# Mutating a minibinder against a bacterial DUF302 protein

The starting design is a helical minibinder of 70 residues, modelled against a bacterial DUF302 domain-containing protein.

Target: MRHWLLSIFALVLFIPAAHAADNGLVTIKSAHSVPVTINRLEAMLRKKGMTIFARVDHQRGAKKVKLSLRPTTLLIFGNPRLGTPLMQCKQTVGIDLPQKILAWEDAKGQVWLTYNDPQYLAERHGLGTCGAAVVRKMSMALHHFAEAAAGH

Starting binder: PFSERFRDFWRPYLSDELYDRIFDGDADDLSAAERAELDAAFERAFGDPRFDALQNDPDNDAFWDFLLNF

Here is the predicted structure of the unmutated complex.
Amino acid sequence: MRHWLLSIFALVLFIPAAHAADNGLVTIKSAHSVPVTINRLEAMLRKKGMTIFARVDHQRGAKKVKLSLRPTTLLIFGNPRLGTPLMQCKQTVGIDLPQKILAWEDAKGQVWLTYNDPQYLAERHGLGTCGAAVVRKMSMALHHFAEAAAGH
Amino acid sequence: PFSERFRDFWRPYLSDELYDRIFDGDADDLSAAERAELDAAFERAFGDPRFDALQNDPDNDAFWDFLLNF
């Protein structure tokens, strides 16, 4: 009986969805279409003072060259307050910044958001403990913005 | 504007001077030393179970404003 209660508490403590796969991608489900998901994400990021650097509509790009692609749109955004400290740790981090979130529709019509796990990027660039507070802030912010844009 | 509950969470993590700059003053130009103090405070706060409760507050807009700007 006591072991069952400890198992319940451990289960509750370990209910983070599959936020990071072994490839460093975090993927969550969206309740909205790709255009609506990205519009919601952009509006919220702008309200929070983030710079929107680019919106890349990959489906439109595919159409221009007469290839088909299900809806796939990338939003690139950032805040130098968060990005600059990481590049001060290791300038090569700049190849993976500004941060970005992809909204995409799978073959079954389900829409997803996918982003790079900031902890994965920190490990890729060998940051160690440098910028650890910022890495964690980025992880929290990306998850929050993606969940809100997704309708959660 | 930061709620009293939000301010009270942070008070033990910050020096009185930095607390006053962030919550009652102008924090647009934190010094390198002030930035280092704040980063260390975040590292300690991330380990506090009450920090997660701030994220789940229905009025958590201030939480994200703080996180993104400091």
């Amino acid at each position: 009986m006591r072991h069952w209660l400890l198992s319940i508490f451990a289960l509750v403590l370990f209910i983070p969805a599959a936020h990071a796969a072994d490839n460093g991608l975090v993927t969550i489900k969206s309740a909205h279409s790709v255009p609506v998901t990205i519009n919601r994400l952009e509006a919220m990021l702008r309200k929070k003072g983030m710079t929107i650097f680019a919106r890349v509509d990959h489906q439109r790009g595919a159409k221009k060259v007469k290839l088909s692609l299900r809806p796939t749109t990338l939003l690139i955004f950032g805040n130098p307050r968060l990005g600059t400290p990481l590049m001060q740790c290791k300038q090569t981090v700049g190849i993976d910044l500004p941060q970005k979130i992809l909204a995409w529709e799978d073959a079954k019509g389900q829409v997803w958001l996918t982003y790079n796990d900031p902890q994965y990027l920190a490990e890729r660039h060998g940051l160690g403990t440098c910028g650890a507070a910022v890495v964690r802030k980025m992880s929290m912010a990306l998850h929050h913005f993606a969940e809100a844009a997704a309708g959660h | 504007p930061f709620s009293e509950r939000f301010r009270d969470f942070w008070r033990p993590y910050l020096s009185d001077e930095l607390y006053d700059r962030i919550f009652d003053g102008d924090a647009d130009d934190l010094s390198a030393a002030e930035r280092a103090e704040l980063d260390a405070a975040f590292e300690r706060a991330f380990g506090d179970p009450r920090f997660d409760a701030l994220q789940n507050d229905p009025d958590n807009d201030a939480f994200w404003d703080f996180l993104l700007n400091f």

Binder helices 3 to 5 form most of the interface. Phe46, Phe51, Phe63, Trp64 and Leu67 gather around the target's Met140, while Asp61 and Asp65 form salt bridges with its Lys48.

All structures and binding effects here are predictions, obtained by scoring computer-built interfaces rather than by measurement. Each variant is built on and compared with the reference, the best design so far.

## F42M/G47D/W64F/L67F

With F42M/G47D/W64F/L67F, computed binding drops sharply, and no reliable binding mode emerges. The binder's Phe42, Trp64 and Leu67 had covered the target helix from Lys137 to His144, while Gly47 had no lasting contact. Reshaping that surface may spoil the fit, but no single mutation can be blamed.

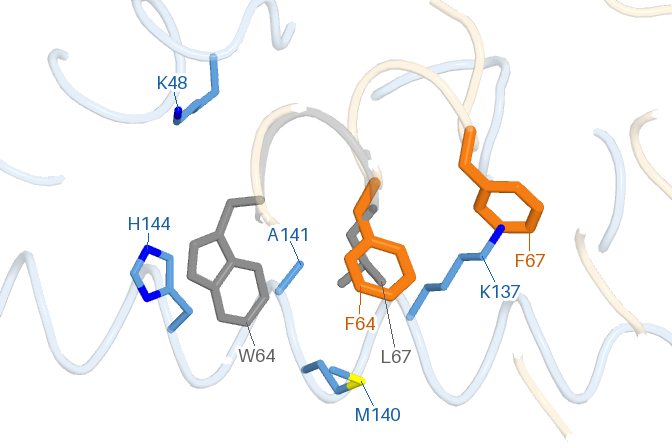
W64F and L67F overlaid on the reference pose near target Lys137, Met140 and His144, with old side chains gray, new ones orange and target residues blue. In every panel, a dashed line is a polar contact in that particular model; only those that persist from model to model count as bonds in the text.

## F42Y/N69L

The predicted effect of F42Y/N69L is positive, and the pair carries forward. Tyr42 lies against target Lys137 as phenylalanine did, and Leu69, like asparagine, only grazes target Arg81. Binder Glu43 loses its packing with target Ala132. These contacts do not explain the gain.

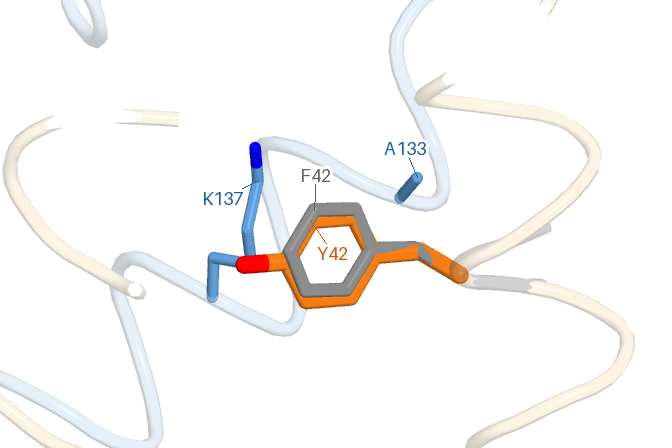
F42Y beside target Ala133 and Lys137.

## D57S

D57S is far inferior by the score, and its placement on the target is uncertain. Asp57 sits in a binder loop with no persistent target contact. It may support the loop leading into helix 5, though that is conjecture.

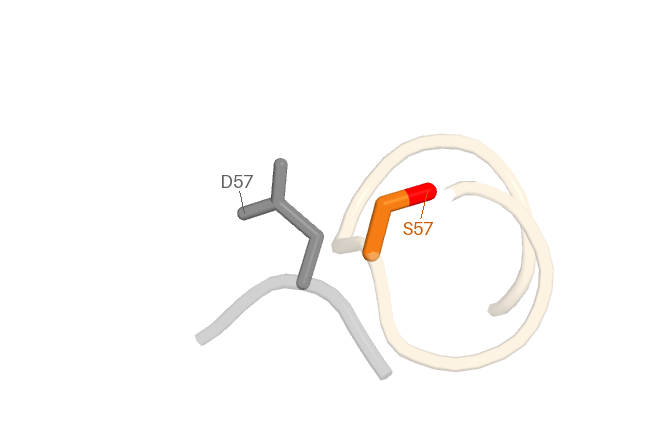
D57S overlaid on the reference pose, with no target residue near enough to draw.

## D65P

D65P has a strongly negative predicted effect and yields no dependable complex. The binder's Asp65 formed a salt bridge with target Lys48. Proline removes the charge and also lacks the backbone NH a helix needs, so either could be responsible.

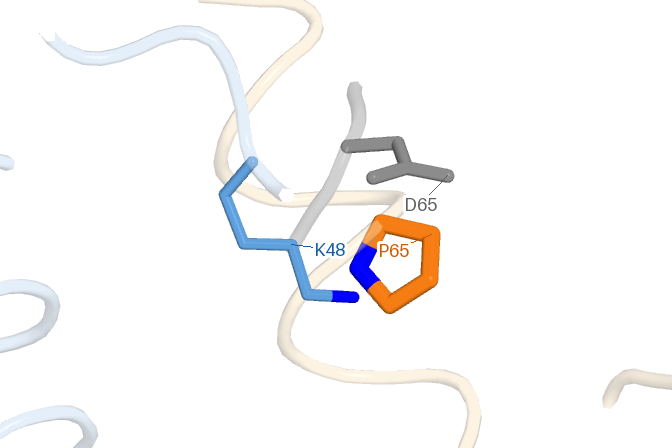
D65P beside target Lys48.

## E43A/F46L/F63L/L67V

Computed binding falls steeply with E43A/F46L/F63L/L67V, and the model cannot place the binder reliably. Every substitution shrinks a contact residue: Glu43 met target Ala133, and the others surrounded target Met140. The smaller side chains probably leave this patch poorly filled.

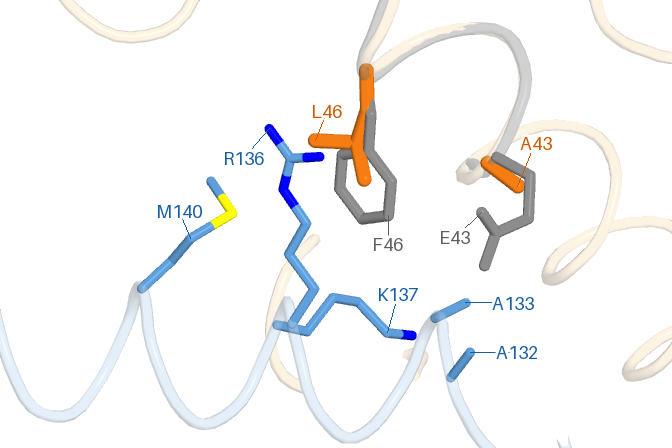
F46L and E43A overlaid on the reference pose near target Ala132, Ala133, Arg136 and Met140.

## E43D/D65E/L67F/L68K

E43D/D65E/L67F/L68K scores far below the reference, with no trustworthy pose. The binder's Leu68 rested against target Lys48 and Phe145, so lysine would bring positive charge beside a like charge and a nonpolar ring. That is one plausible cause, alongside the resized side chains at 43, 65 and 67.

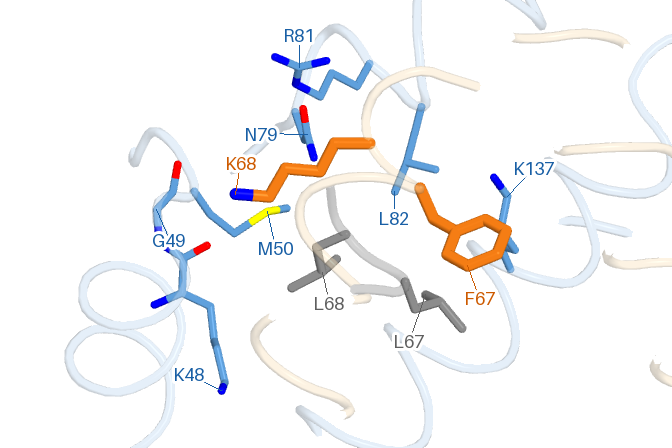
L68K and L67F overlaid on the reference pose near target Lys48, Arg81 and Lys137.

## S3E/R35Q/G47D/Q55K

Computed binding goes up with S3E/R35Q/G47D/Q55K, which becomes the reference. Binder Arg35 brushed target Arg81, whereas neutral Gln35 brushes target Lys137, possibly easing repulsion. Lys55 packs against target Met140, which glutamine hardly reached. Positions 3 and 47 still make no stable contact.

Elsewhere, binder Asp29 gains a salt bridge and Leu69 gains packing with target Arg81, while Phe46 reaches target Lys137. The credit belongs to the set as a whole.

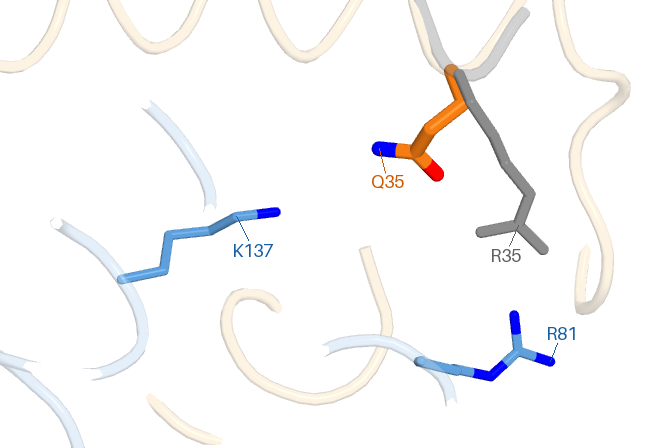
R35Q near target Arg81 and Lys137.

## Y42S

Y42S is markedly inferior by the score. The tyrosine ring lay against target Lys137, while serine only skims target Ala133. Binder Phe46 loses Lys137 too, and contacts with target Arg81 rearrange. Since phenylalanine also packed here, the ring probably matters more than the hydroxyl, covering the lysine's hydrocarbon stem.

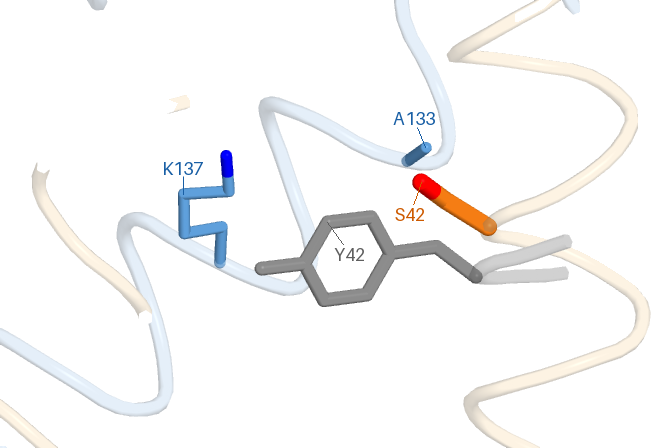
Y42S beside target Ala133 and Lys137.

## D28A/W64F/L68F/L69H

For D28A/W64F/L68F/L69H, the predicted effect is strongly negative. Ala28 keeps the backbone hydrogen bond to target Arg81, and Phe68 adds contacts with target Met50 and Ala141. However, binder positions 63 and 64 lose target Met140, and His69 scarcely meets Arg81. The bulkier Phe68 may shift helix 5, gaining contacts at the expense of others.

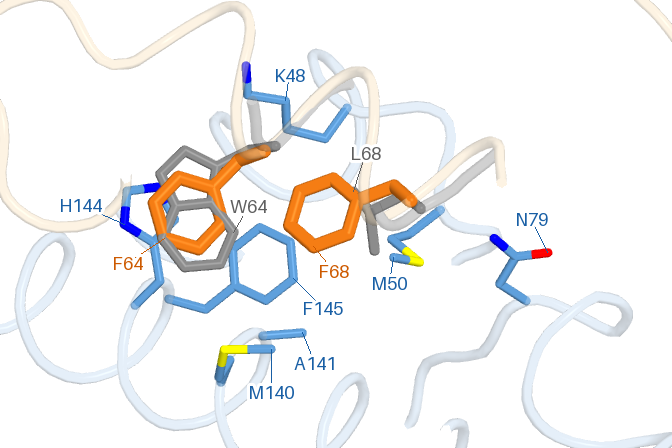
L68F and W64F among target Lys48, Met50, Met140, His144 and Phe145.

## W64F

W64F alone leaves computed binding essentially unchanged, so the reference stands. Phenylalanine covers target Met140 and His144 as tryptophan did. Binder Leu67 gains target Ala141, while Phe46 loses target Lys137 and Phe63 loses Met140. A smaller ring seems sufficient, making W64F unlikely to explain the earlier losses by itself.

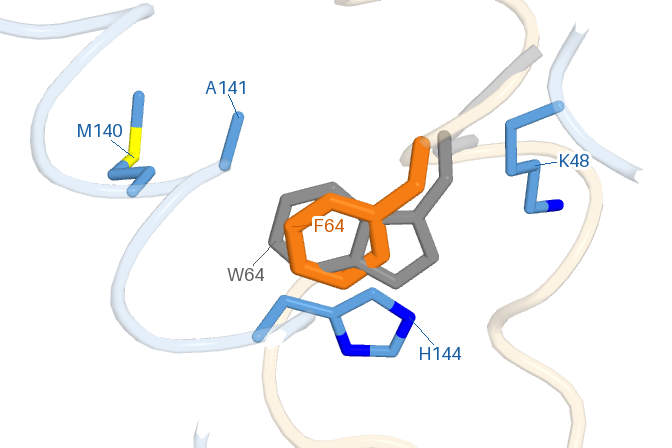
W64F beside target Met140, Ala141 and His144.

## E43L

E43L is superior by the score and joins the reference. Leucine keeps the packing against target Ala132 and Ala133 but gives up glutamate's hydrogen bond to the Ala133 backbone. Binder Asp29 also loses its salt bridge with target Arg81. A nonpolar side chain probably suits these alanines better than a carboxylate, which is costly to shield from water.

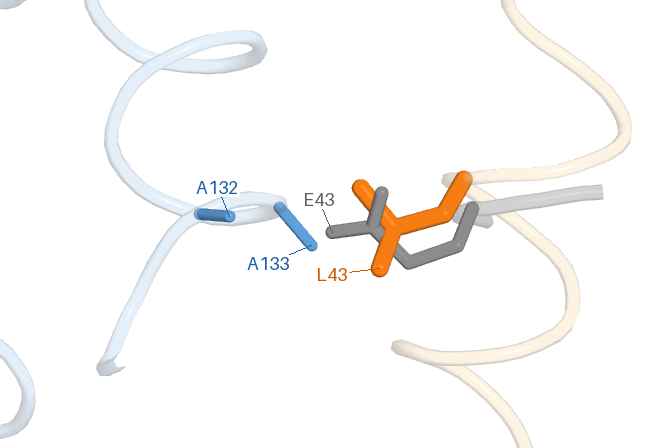
E43L beside target Ala132 and Ala133.

## D61E

The predicted effect of D61E is neutral, and Asp61 stays. Glutamate preserves the salt bridge with target Lys48, though the backbone hydrogen bond disappears. Either acid appears able to reach this flexible lysine.

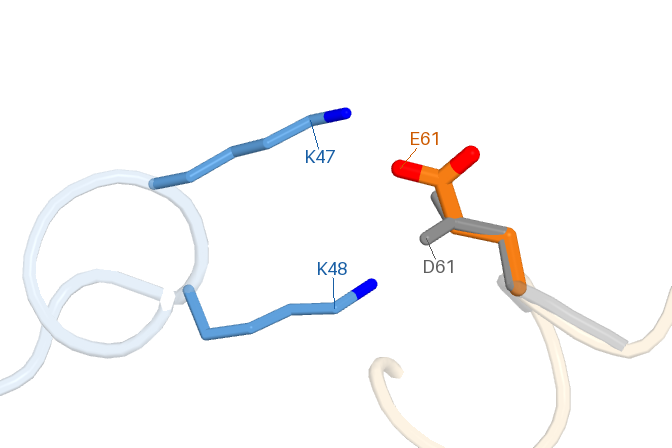
D61E near target Lys47 and Lys48.

## D28A/D29N

D28A/D29N scores level with the reference and is not adopted. In this binder loop, Asp28 only grazed target Arg81 and Asp29 had no lasting contact. Now Ala28 hydrogen-bonds to Arg81 through the backbone and Asn29 brushes it. Neither charge seems essential.

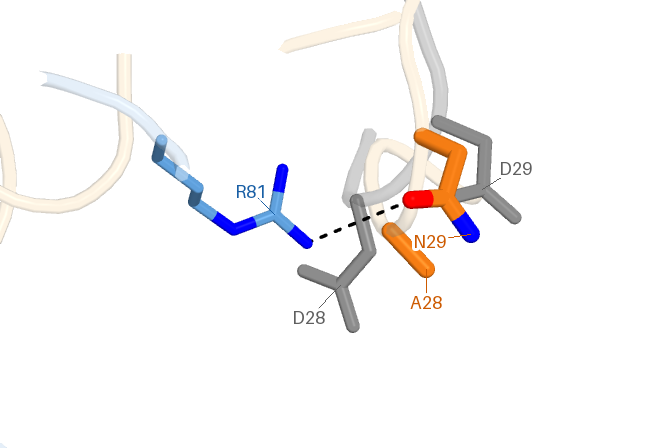
D28A and D29N near target Arg81.

## D24N/A27G

Computed binding holds steady with D24N/A27G, and the reference remains. Neither binder position, in helix 2 and the following loop, engages the target before or after. Binder Asp29 regains its salt bridge with target Arg81, without evident benefit.

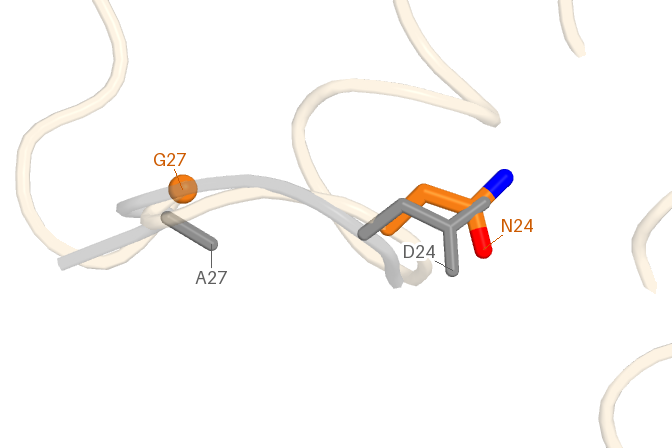
D24N and A27G, with no target residue near enough to draw.

## D39K/F46W/K55V/D61H

With D39K/F46W/K55V/D61H, computed binding goes far down and no convincing pose remains. Binder Asp39 and Asp61 paired with target Lys137 and Lys48, and the mutations remove both negative charges, reversing one. Trp46 may also crowd target Met140, while Val55 may fall short of it. These effects cannot be separated.

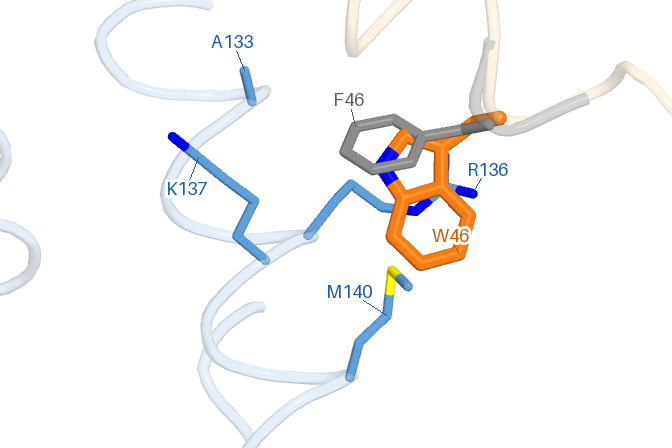
F46W overlaid on the reference pose near target Ala133, Arg136, Lys137 and Met140.

## D28A/A53R

D28A/A53R has a negligible predicted effect and is set aside. Ala28 again turns a glancing contact with target Arg81 into a backbone hydrogen bond, and binder Asp29 pairs with that arginine. Position 53, in helix 4, has no consistent target contact as either residue.

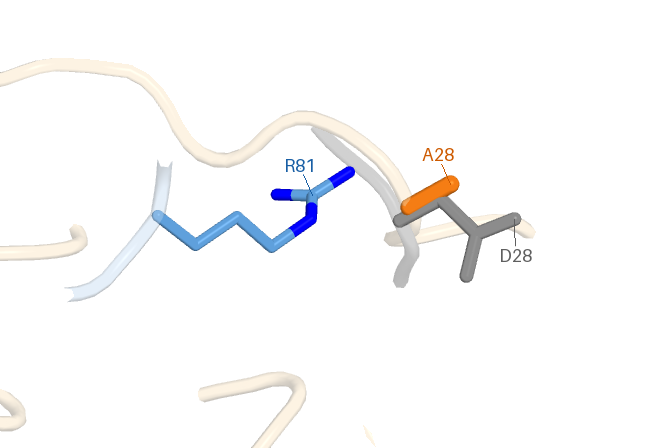
D28A near target Arg81.

## L43F/F46Q/W64Y/L67D

L43F/F46Q/W64Y/L67D is greatly inferior by the score, with the binding mode unresolved. Binder Leu43 met target Ala132 and Ala133, while Phe46, Trp64 and Leu67 all touched target Met140. Polar glutamine and charged aspartate are likely poor partners for methionine, although the new rings could also contribute.

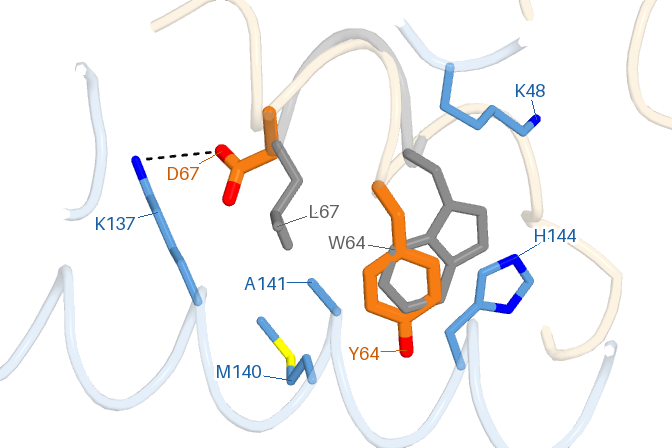
W64Y and L67D near target Lys137, Met140 and His144.

## The final design

The best design carries S3E/R35Q/F42Y/E43L/G47D/Q55K/N69L. Its predicted binding is far better than the starting design's, and its interface is modelled with confidence.

Final binder: PFEERFRDFWRPYLSDELYDRIFDGDADDLSAAEQAELDAAYLRAFDDPRFDALKNDPDNDAFWDFLLLF

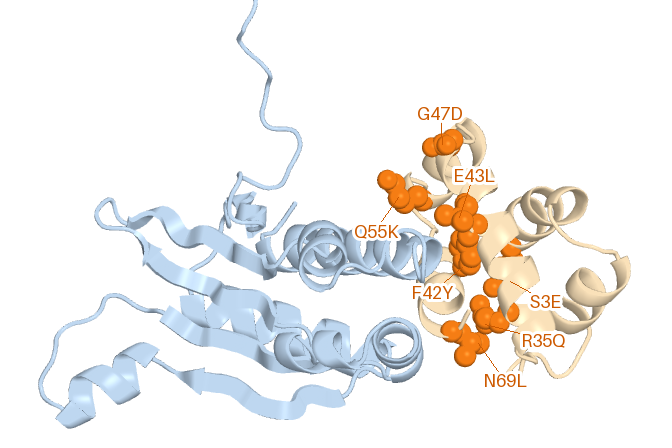
The final complex, with the target pale blue, the binder pale orange and side chains that differ from the start as orange spheres.

## What this target wants

The predictions favor a nonpolar core around target Met140, supplied by binder Phe46, Phe51, Phe63, Leu67 and an aromatic residue at 64, with Lys55 alongside. They also favor a ring at binder position 42 against target Lys137, and leucine at 43 over target Ala132 and Ala133. Binder Leu68 meets target Lys48 and Phe145.

Around this core, the best models pair binder acids with target lysines: Asp39 with Lys137, and Asp65 plus either acid at 61 with Lys48. The binder loop near target Arg81 tolerates losing its acids.

The predictions argue against serine at binder positions 42 or 57 and proline at 65. Shrinking core residues, making them polar, or placing positive charge against the target's lysines also looks unfavorable, though that evidence comes from combined mutations.